Mutating a nanobody against a Lactobacillus DUF1827 protein

A tyrosine on a strand of the target, a DUF1827 family protein from Lactobacillus, offers the starting nanobody both an aromatic ring to lean against and a backbone to hydrogen bond with. The binder's CDR3 loop runs along this strand, while its CDR2 reaches toward a neighboring helix.

Target sequence: MKLTNLLQLINNLNQNINFFIRINDTRLPLSKITITNTECLIYPGKKALTKAQILSLIKNLHHKGISLKIVDKEKRIPIYGIQINLEKSIVTLV

Starting nanobody: QVQLVETGGGLVQPGGSLRLSCTASGFTFSSNAMNWVRQAPGKGLEWLSGILSSGDYTYYADSVKGRFTISRDNAKNTLYLQMNSLQPDDTAVYFCAKADGNFIFKNPIRGLIDYWGQGTQVTVSS

Folding the sequences together gives this model.
């Protein structure tokens, strides 16, 4: 999944929606983003980032066609889709 | 028991239109997102479109945006795909697919799709 694909999927969602990632059937807060030349790496942590916070972190990125990967204990995990819960205002990357 | 049944495929000339239907049973249809995926001969699964449980949010792959329209009728437990301006490259088996809740498959692989139908063949040829 590319970062541009995620941006298209979330475009119409509320700016305050919180982001989570699923690792081994466990939902964890998406708390950190690291950008390399070829990858947008996302990490679990204690506090979920909002859509607004994620967009702010990537606003100066020139090329958003880079890969989006979950990092779990130095493993890069591919993302196959998203689960959206509008009632709880959360998105989970899976 | 979850069941998804695709219908409406067939043979059509280039530039033609088809409307696919997917009838759902065995789960609360109105609580789930639905997706259309296709598989062309000798190729992997391609995600085409998704629609959230309410029907208010729709998503399209770039390859079909502007030509295909996803919709749902929650009262009839039915998902639709209106396909316009069909070309030979659209020839494939078309599947409706889901996971639990509002799940949109962006990179579908067979092992990650919880439920899908047996598919309907669409052939675009002169």
């Amino acid at each position: 999944m590319k970062l541009t694909n995620l941006l298209q999927l979330i475009n119409n969602l509320n700016q305050n929606i919180n982001f989570f990632i699923r690792i081994n059937d466990t939902r964890l807060p998406l708390s950190k983003i690291t950008i390399t030349n070829t990858e947008c790496l996302i990490y679990p942590g204690k506090k979920a980032l909002t859509k607004a916070q994620i967009l702010s972190l990537i606003k100066n990125l020139h090329h958003k066609g880079i890969s989006l990967k979950i990092v779990d204990k130095e493993k890069r995990i591919p993302i196959y889709g998203i689960q959206i819960n509008l009632e709880k205002s959360i998105v989970t990357l899976v | 028991q979850v069941q998804l049944v695709e219908t409406g495929g067939g043979l059509v000339q280039p530039g033609g239109s088809l409307r696919l239907s997917c009838t759902a049973s065995g789960f609360t249809f109105s609580s789930n997102a639905m997706n259309w995926v296709r598989q062309a001969p000798g190729k992997g699964l391609e995600w085409l479109s998704g629609i959230l449980s309410s029907g208010d949010y729709t998503y399209y792959a770039d390859s079909v945006k502007g030509r295909f329209t996803i919709s749902r009728d929650n009262a009839k437990n039915t998902l639709y795909l209106q396909m316009n301006s069909l070309q030979p490259d659209d020839t494939a088996v078309y599947f409706c697919a889901k996971a639990d809740g509002n799940f949109i498959f962006k990179n579908p692989i067979r092992g990650l799709i919880d439920y899908w139908g047996q598919g309907t063949q669409v052939t675009v040829s002169s």

All structures and binding changes described here are predictions of a computational model, not experimental observations. Residues are numbered sequentially along each chain, not by an antibody scheme, and that target tyrosine is Tyr80. Each design is made from, and compared with, the best binder so far, called the incumbent.

1. N102M/K106H/N107F alters CDR3, where Asn102 bonds to the backbone of target Ile84, Lys106 lies against target Met1, Asn5 and Leu9, and Asn107 bonds to target Ile79 and Tyr80. The predicted effect on binding is negative. The variant cannot be placed reliably on the target, so the cause is unclear, and the starting design stays.

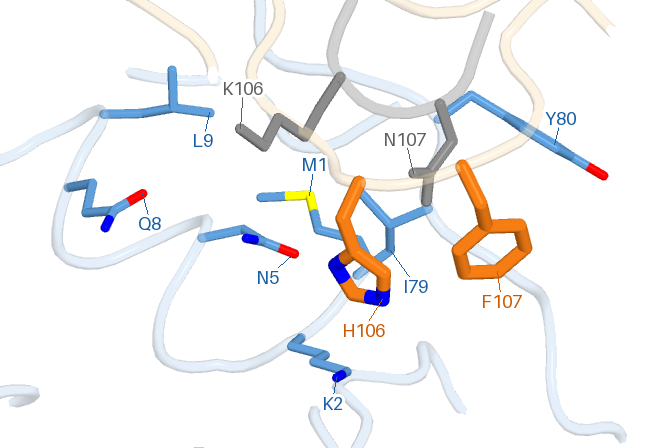
K106H/N107F laid onto the earlier pose near target Met1, Asn5, Leu9 and Tyr80, with old side chains gray, new ones orange and target residues blue. The close-ups each come from a single predicted structure, whose polar contacts are dashed; some don't hold up in repeat predictions, and the text doesn't count them.

2. Y57Q/F103H replaces CDR2's Tyr57, which touches target Asn12 and Leu86, and CDR3's Phe103, which covers target Gly81, Ile82, Gln83 and Val94. The computed verdict is a greatly impaired binder. No dependable pose emerges. A polar histidine may suit that largely nonpolar patch poorly, though either mutation could be responsible.

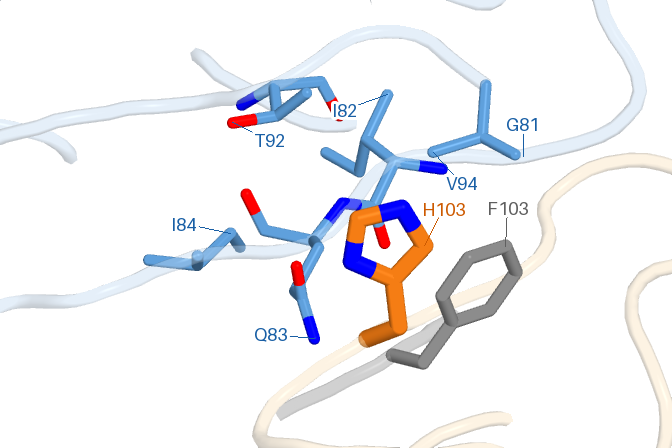
F103H laid onto the earlier pose, with target Gly81, Ile82, Gln83 and Val94.

3. K106F/L112D changes two CDR3 residues: Lys106, beside target Met1, Asn5 and Leu9, and Leu112, beside target Tyr80. Predicted affinity increases, and this design becomes the incumbent. Both new residues keep the same partners, and Phe106 retains the backbone bond to target Tyr80. A ring may suit the greasy methionine and leucine better than a charged lysine does, but neither mutation is tested alone.

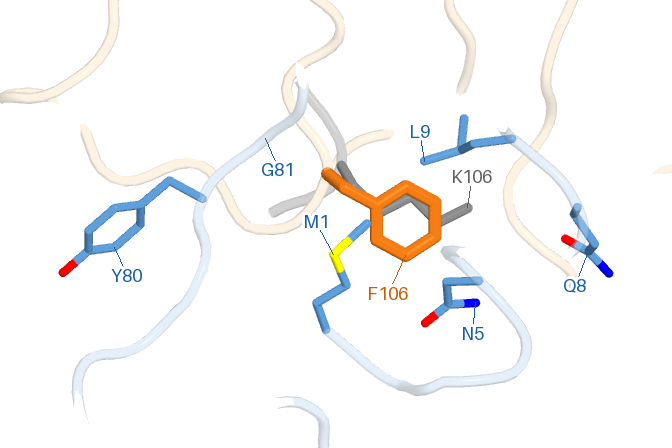
K106F among target Met1, Asn5, Leu9 and Tyr80.

4. N102T replaces the CDR3 asparagine whose backbone pairs with that of target Ile84. The mutation is predicted to strongly disfavor binding. The variant's placement is uncertain, but threonine branches close to the main chain and might distort the loop where it meets the strand.

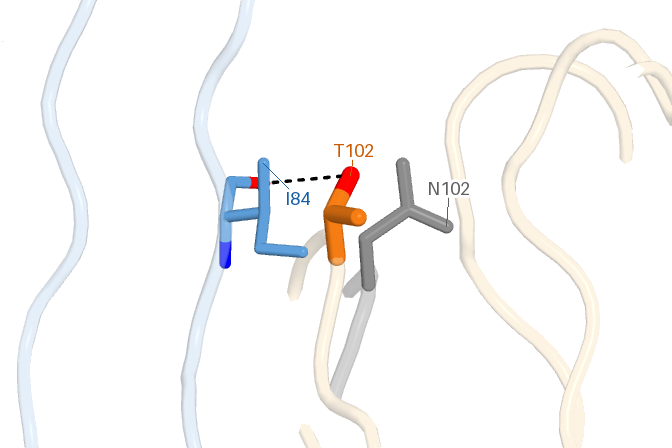
N102T beside target Ile84.

5. D112S removes the charge from binder Asp112, which rests against target Tyr80. The modelled effect on binding is positive, and Ser112 is carried forward. Serine touches the same tyrosine, so the contacts do not explain the gain. A small neutral group may simply fit this version of the loop better.

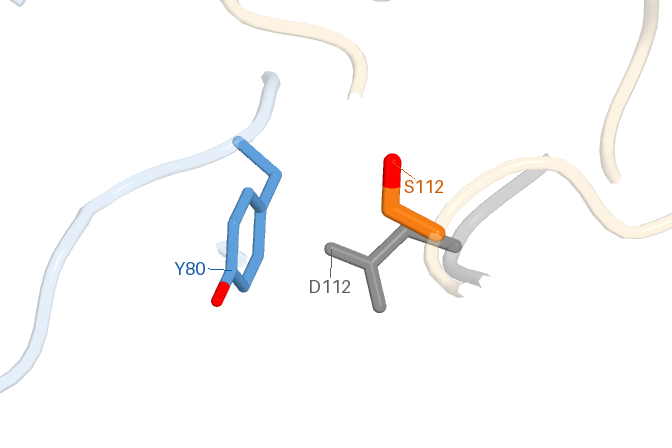
D112S beside target Tyr80.

6. G101L adds a side chain to CDR3's Gly101, which only grazes target Gln83. The prediction is a much poorer binder. Leucine gains no real contact, and although binder Asn102 adds a hydrogen bond to the backbone of target Ile84, binder Phe106 loses target Leu9. The loop probably needs glycine's small size or flexibility here.

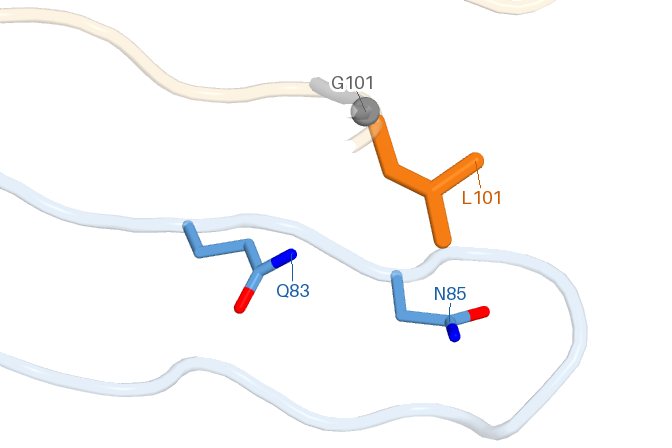
G101L near target Gln83 and Asn85.

7. D56G/Y57T/S112D changes CDR2's Asp56, which has no lasting contact, along with Tyr57, against target Asn12, and Ser112, against target Tyr80. Computed affinity decreases sharply. Gly56 stays off the target, Thr57 only brushes Asn12, and binder Phe106 loses target Leu9. Asp112 keeps its tyrosine contact and forms a salt bridge with target Arg22, which apparently cannot offset the other changes.

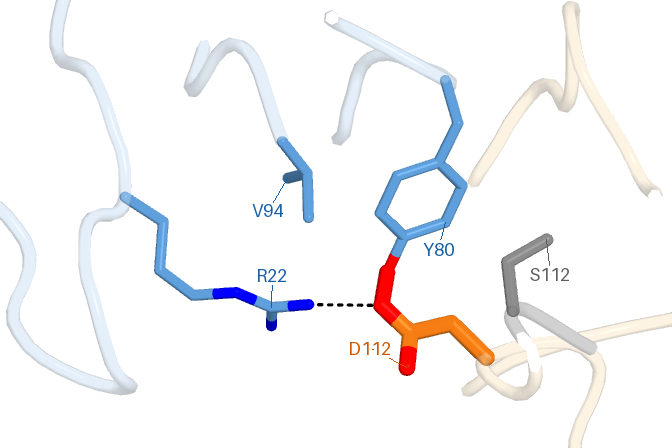
S112D with target Arg22, Tyr80 and Val94.

8. Y57T/I109T/S112D replaces binder Tyr57, against target Asn12, and CDR3's Ile109 and Ser112, both against target Tyr80. The combination is predicted to favor binding and becomes the incumbent. Asp112 still meets Tyr80, but neither threonine holds a contact, binder Phe106 loses target Leu9, and binder Asn107 loses its backbone bond to Tyr80. These losses do not explain the gain. Comparison with design 7 suggests that keeping Asp56, introducing Thr109, or both make the difference.

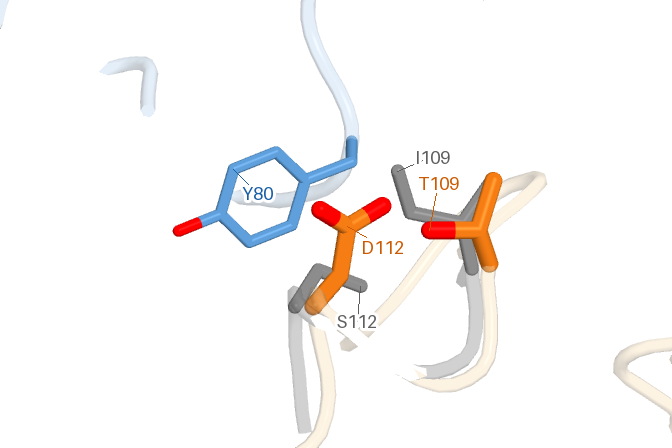
S112D and I109T around target Tyr80.

9. I104F enlarges CDR3's Ile104, which bonds backbone to backbone with target Ile82. The predicted effect is neutral, so the incumbent stays. Phe104 keeps the bond and reaches target Leu9 and Ile84, while binder Tyr59 and Phe106 also gain contacts. However, binder Leu52 loses target Ile84 and binder Phe105 loses target Tyr80, so gains and losses may cancel.

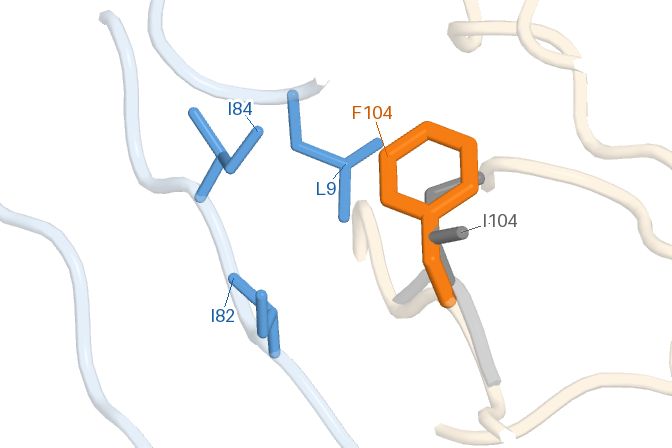
I104F with target Leu9, Ile82 and Ile84.

10. L52V shortens the CDR2 leucine that sits against target Ile84. The computed verdict is a severely impaired binder. There is no trustworthy pose to inspect, but valine may be too short to preserve this hydrophobic contact.

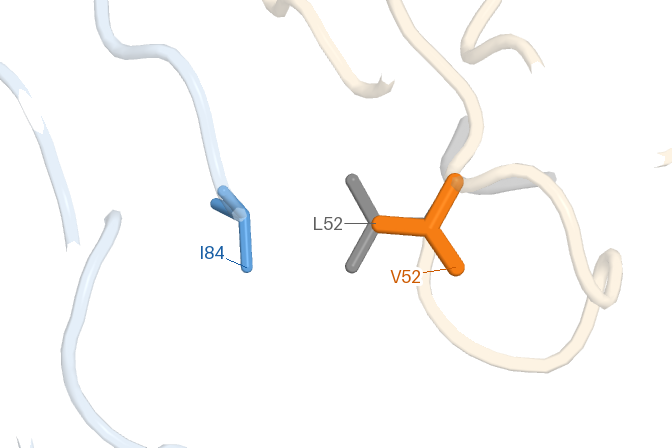
L52V beside target Ile84.

11. D112S again replaces the aspartate next to target Tyr80, now in a binder carrying Thr57 and Thr109. Predicted affinity decreases. Serine still touches Tyr80, but binder Phe103 and Phe105 both lose it. The same mutation helps in design 5, so the preferred residue here appears to depend on the rest of the binder.

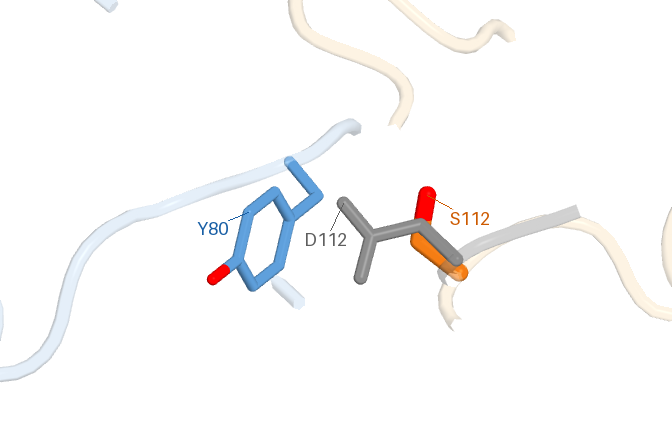
D112S next to target Tyr80.

12. F103V removes the CDR3 ring that now spans target Tyr80, Gly81, Ile82, Gln83 and Val94. The mutation strongly disfavors binding in the model. Valine reaches only Gln83, which suggests that hydrophobicity is not enough and that this patch needs a broad side chain.

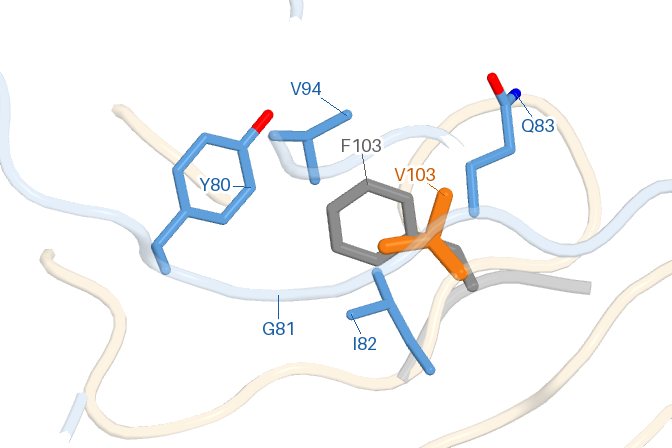
F103V with target Tyr80, Gly81, Ile82, Gln83 and Val94.

13. D56G/T109I/D112G changes binder Asp56 and Thr109, neither in regular contact with the target, and Asp112, against target Tyr80. The expected effect on binding is strongly negative. Binder Ile109 and Asn107 regain Tyr80, while Gly112, Phe103 and Phe105 all lose it. The recovered contacts seem a poor trade, though the mutations cannot be separated here.

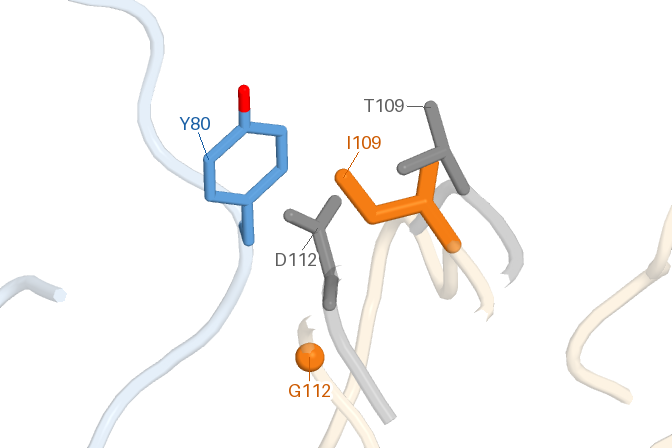
D112G and T109I around target Tyr80.

14. D112G alone removes the binder's aspartate side chain from beside target Tyr80. The prediction is a greatly weakened binder. Glycine makes no lasting contact, although binder Asn107 regains its hold on Tyr80. A side chain at 112 probably helps to enclose the tyrosine or restrain the loop, and its removal could be enough to account for design 13.

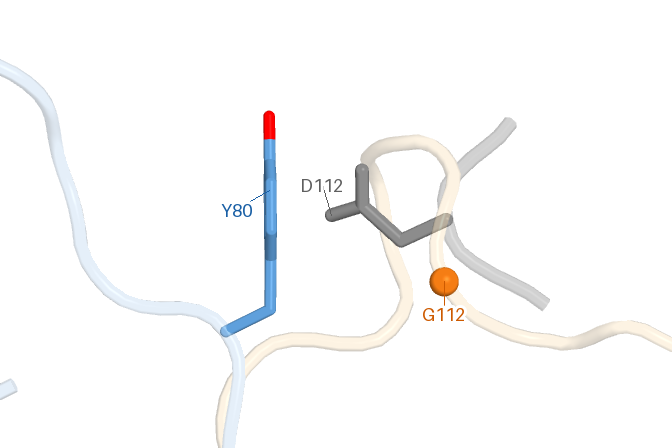
D112G beside target Tyr80.

15. D100Y/N102L/D112W changes three polar CDR3 residues: Asp100, whose backbone bonds to target Gln83, Asn102, paired with target Ile84, and Asp112, against target Tyr80. Modelled affinity falls steeply. The model finds no convincing placement. Added bulk may crowd the strand pairing, but no single mutation can be blamed.

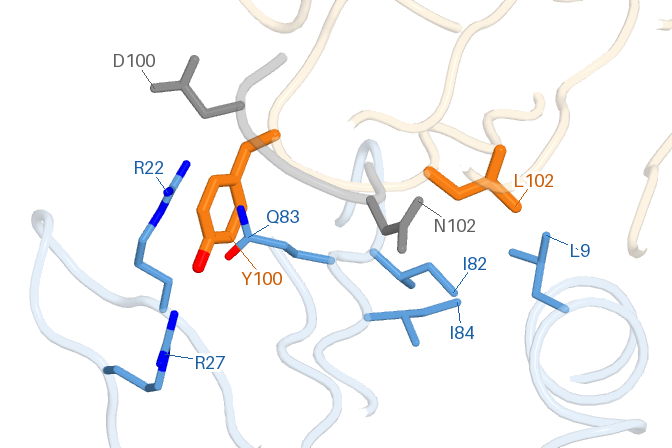
D100Y/N102L laid onto the earlier pose, with target Arg22, Arg27, Gln83 and Ile84.

16. F106E/D112I replaces binder Phe106, against target Met1 and Asn5, and Asp112, against target Tyr80. The pair is predicted to strongly disfavor binding. Both positions keep their partners, Glu106 adds target Leu9, and Tyr80 trades binder Phe103 and Phe105 for Asn107 and Thr109. The cost may come from placing a charge among nonpolar residues, from that rearrangement, or from both.

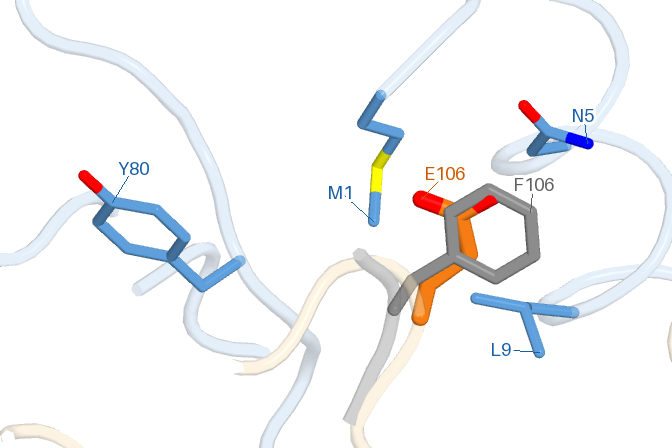
F106E among target Met1, Asn5, Leu9 and Tyr80.

17. T57L/F106Y changes binder Thr57, which has no regular partner, and Phe106, against target Met1 and Asn5. The computed effect is neutral, and the incumbent stays. Leu57 reaches target Asn12, while Tyr106 adds target Leu9 and a hydrogen bond to Asn5. That bond may only repay the cost of taking polar groups out of water.

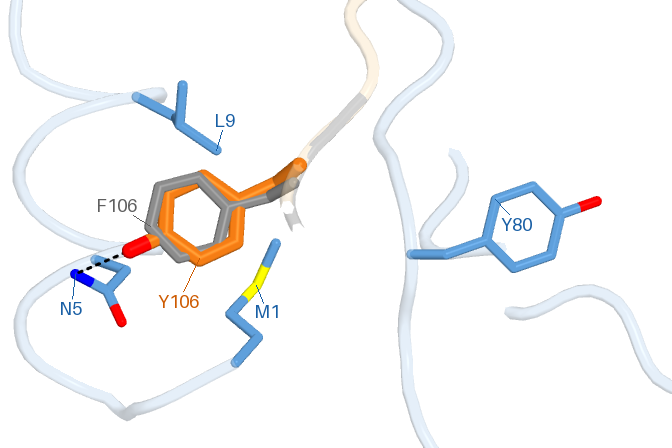
F106Y among target Met1, Asn5, Leu9 and Tyr80.

18. F103Y/F105L alters two CDR3 rings: Phe103, which covers target Tyr80 through Gln83 and Val94, and Phe105, which leans on target Tyr80. The predicted verdict is a badly impaired binder. With the pose unresolved, one can only suspect that the added hydroxyl fits poorly or that leucine cannot replace an aromatic contact.

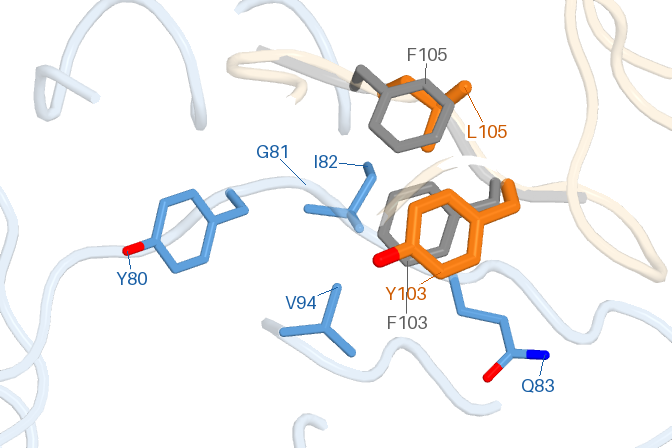
F103Y/F105L with target Tyr80, Gly81, Ile82, Gln83 and Val94.

19. T57Y/F106Y/D112L replaces the binder's unengaged Thr57, Phe106 beside target Met1 and Asn5, and Asp112 beside target Tyr80. Predicted affinity decreases greatly. Tyr57 reaches target Asn12, Tyr106 bonds to Asn5, and Leu112 keeps Tyr80. As in design 16, Tyr80 exchanges binder Phe103 and Phe105 for Asn107 and Thr109, and here Phe103 also loses target Ile82. Since design 17 tolerates Tyr106, suspicion falls on Leu112 or Tyr57.

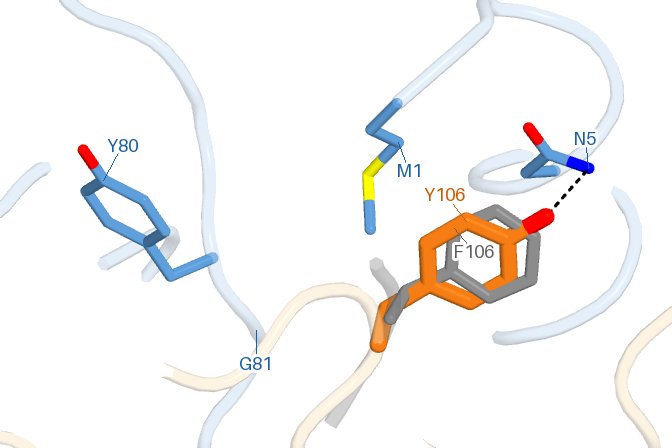
F106Y with target Met1, Asn5, Tyr80 and Gly81.

The best binder overall is design 8, which differs from the start by Y57T/K106F/I109T/L112D. It is predicted to bind far better than the starting nanobody, and its interface is modelled with confidence.

Final sequence: QVQLVETGGGLVQPGGSLRLSCTASGFTFSSNAMNWVRQAPGKGLEWLSGILSSGDTTYYADSVKGRFTISRDNAKNTLYLQMNSLQPDDTAVYFCAKADGNFIFFNPTRGDIDYWGQGTQVTVSS

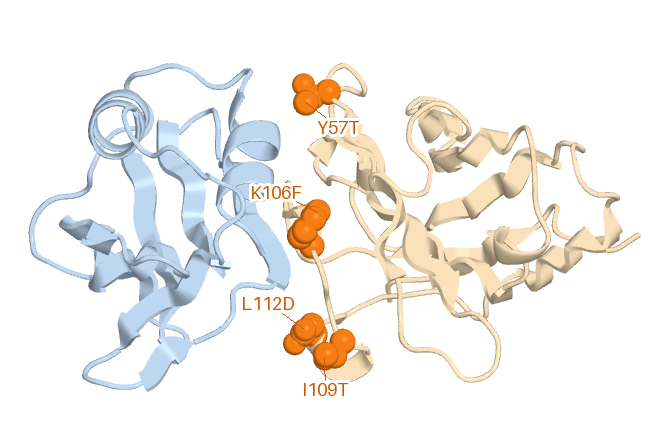
The whole final complex, with the target pale blue, the binder pale orange and the side chains that differ from the start as orange spheres.

For this target, the predictions favor a CDR3 that pairs with the exposed strand, with the backbones of binder residues 102, 104 and 106 bonding to target Ile84, Ile82 and Tyr80. They favor keeping the binder's Gly101 and Asn102, with Phe103 spread across the strand and Phe105 against Tyr80. The best designs carry an aromatic ring at binder position 106, facing target Met1 and Asn5, and position 104 accepts isoleucine or phenylalanine. In CDR2, Leu52 is preferred to valine against target Ile84, and Tyr59, which is never varied, holds target Leu9.

At binder position 112, the predictions favor a small polar side chain beside target Tyr80, with aspartate ahead of serine once Thr57 and Thr109 are present. They disfavor glycine there, and every design that introduces a large hydrophobic residue at 112 fares much worse, though always alongside other mutations. They also disfavor leucine at 101, threonine at 102 and valine at 103. Extra contacts alone do not reliably raise predicted affinity, so each should be weighed against what the rest of the binder gives up.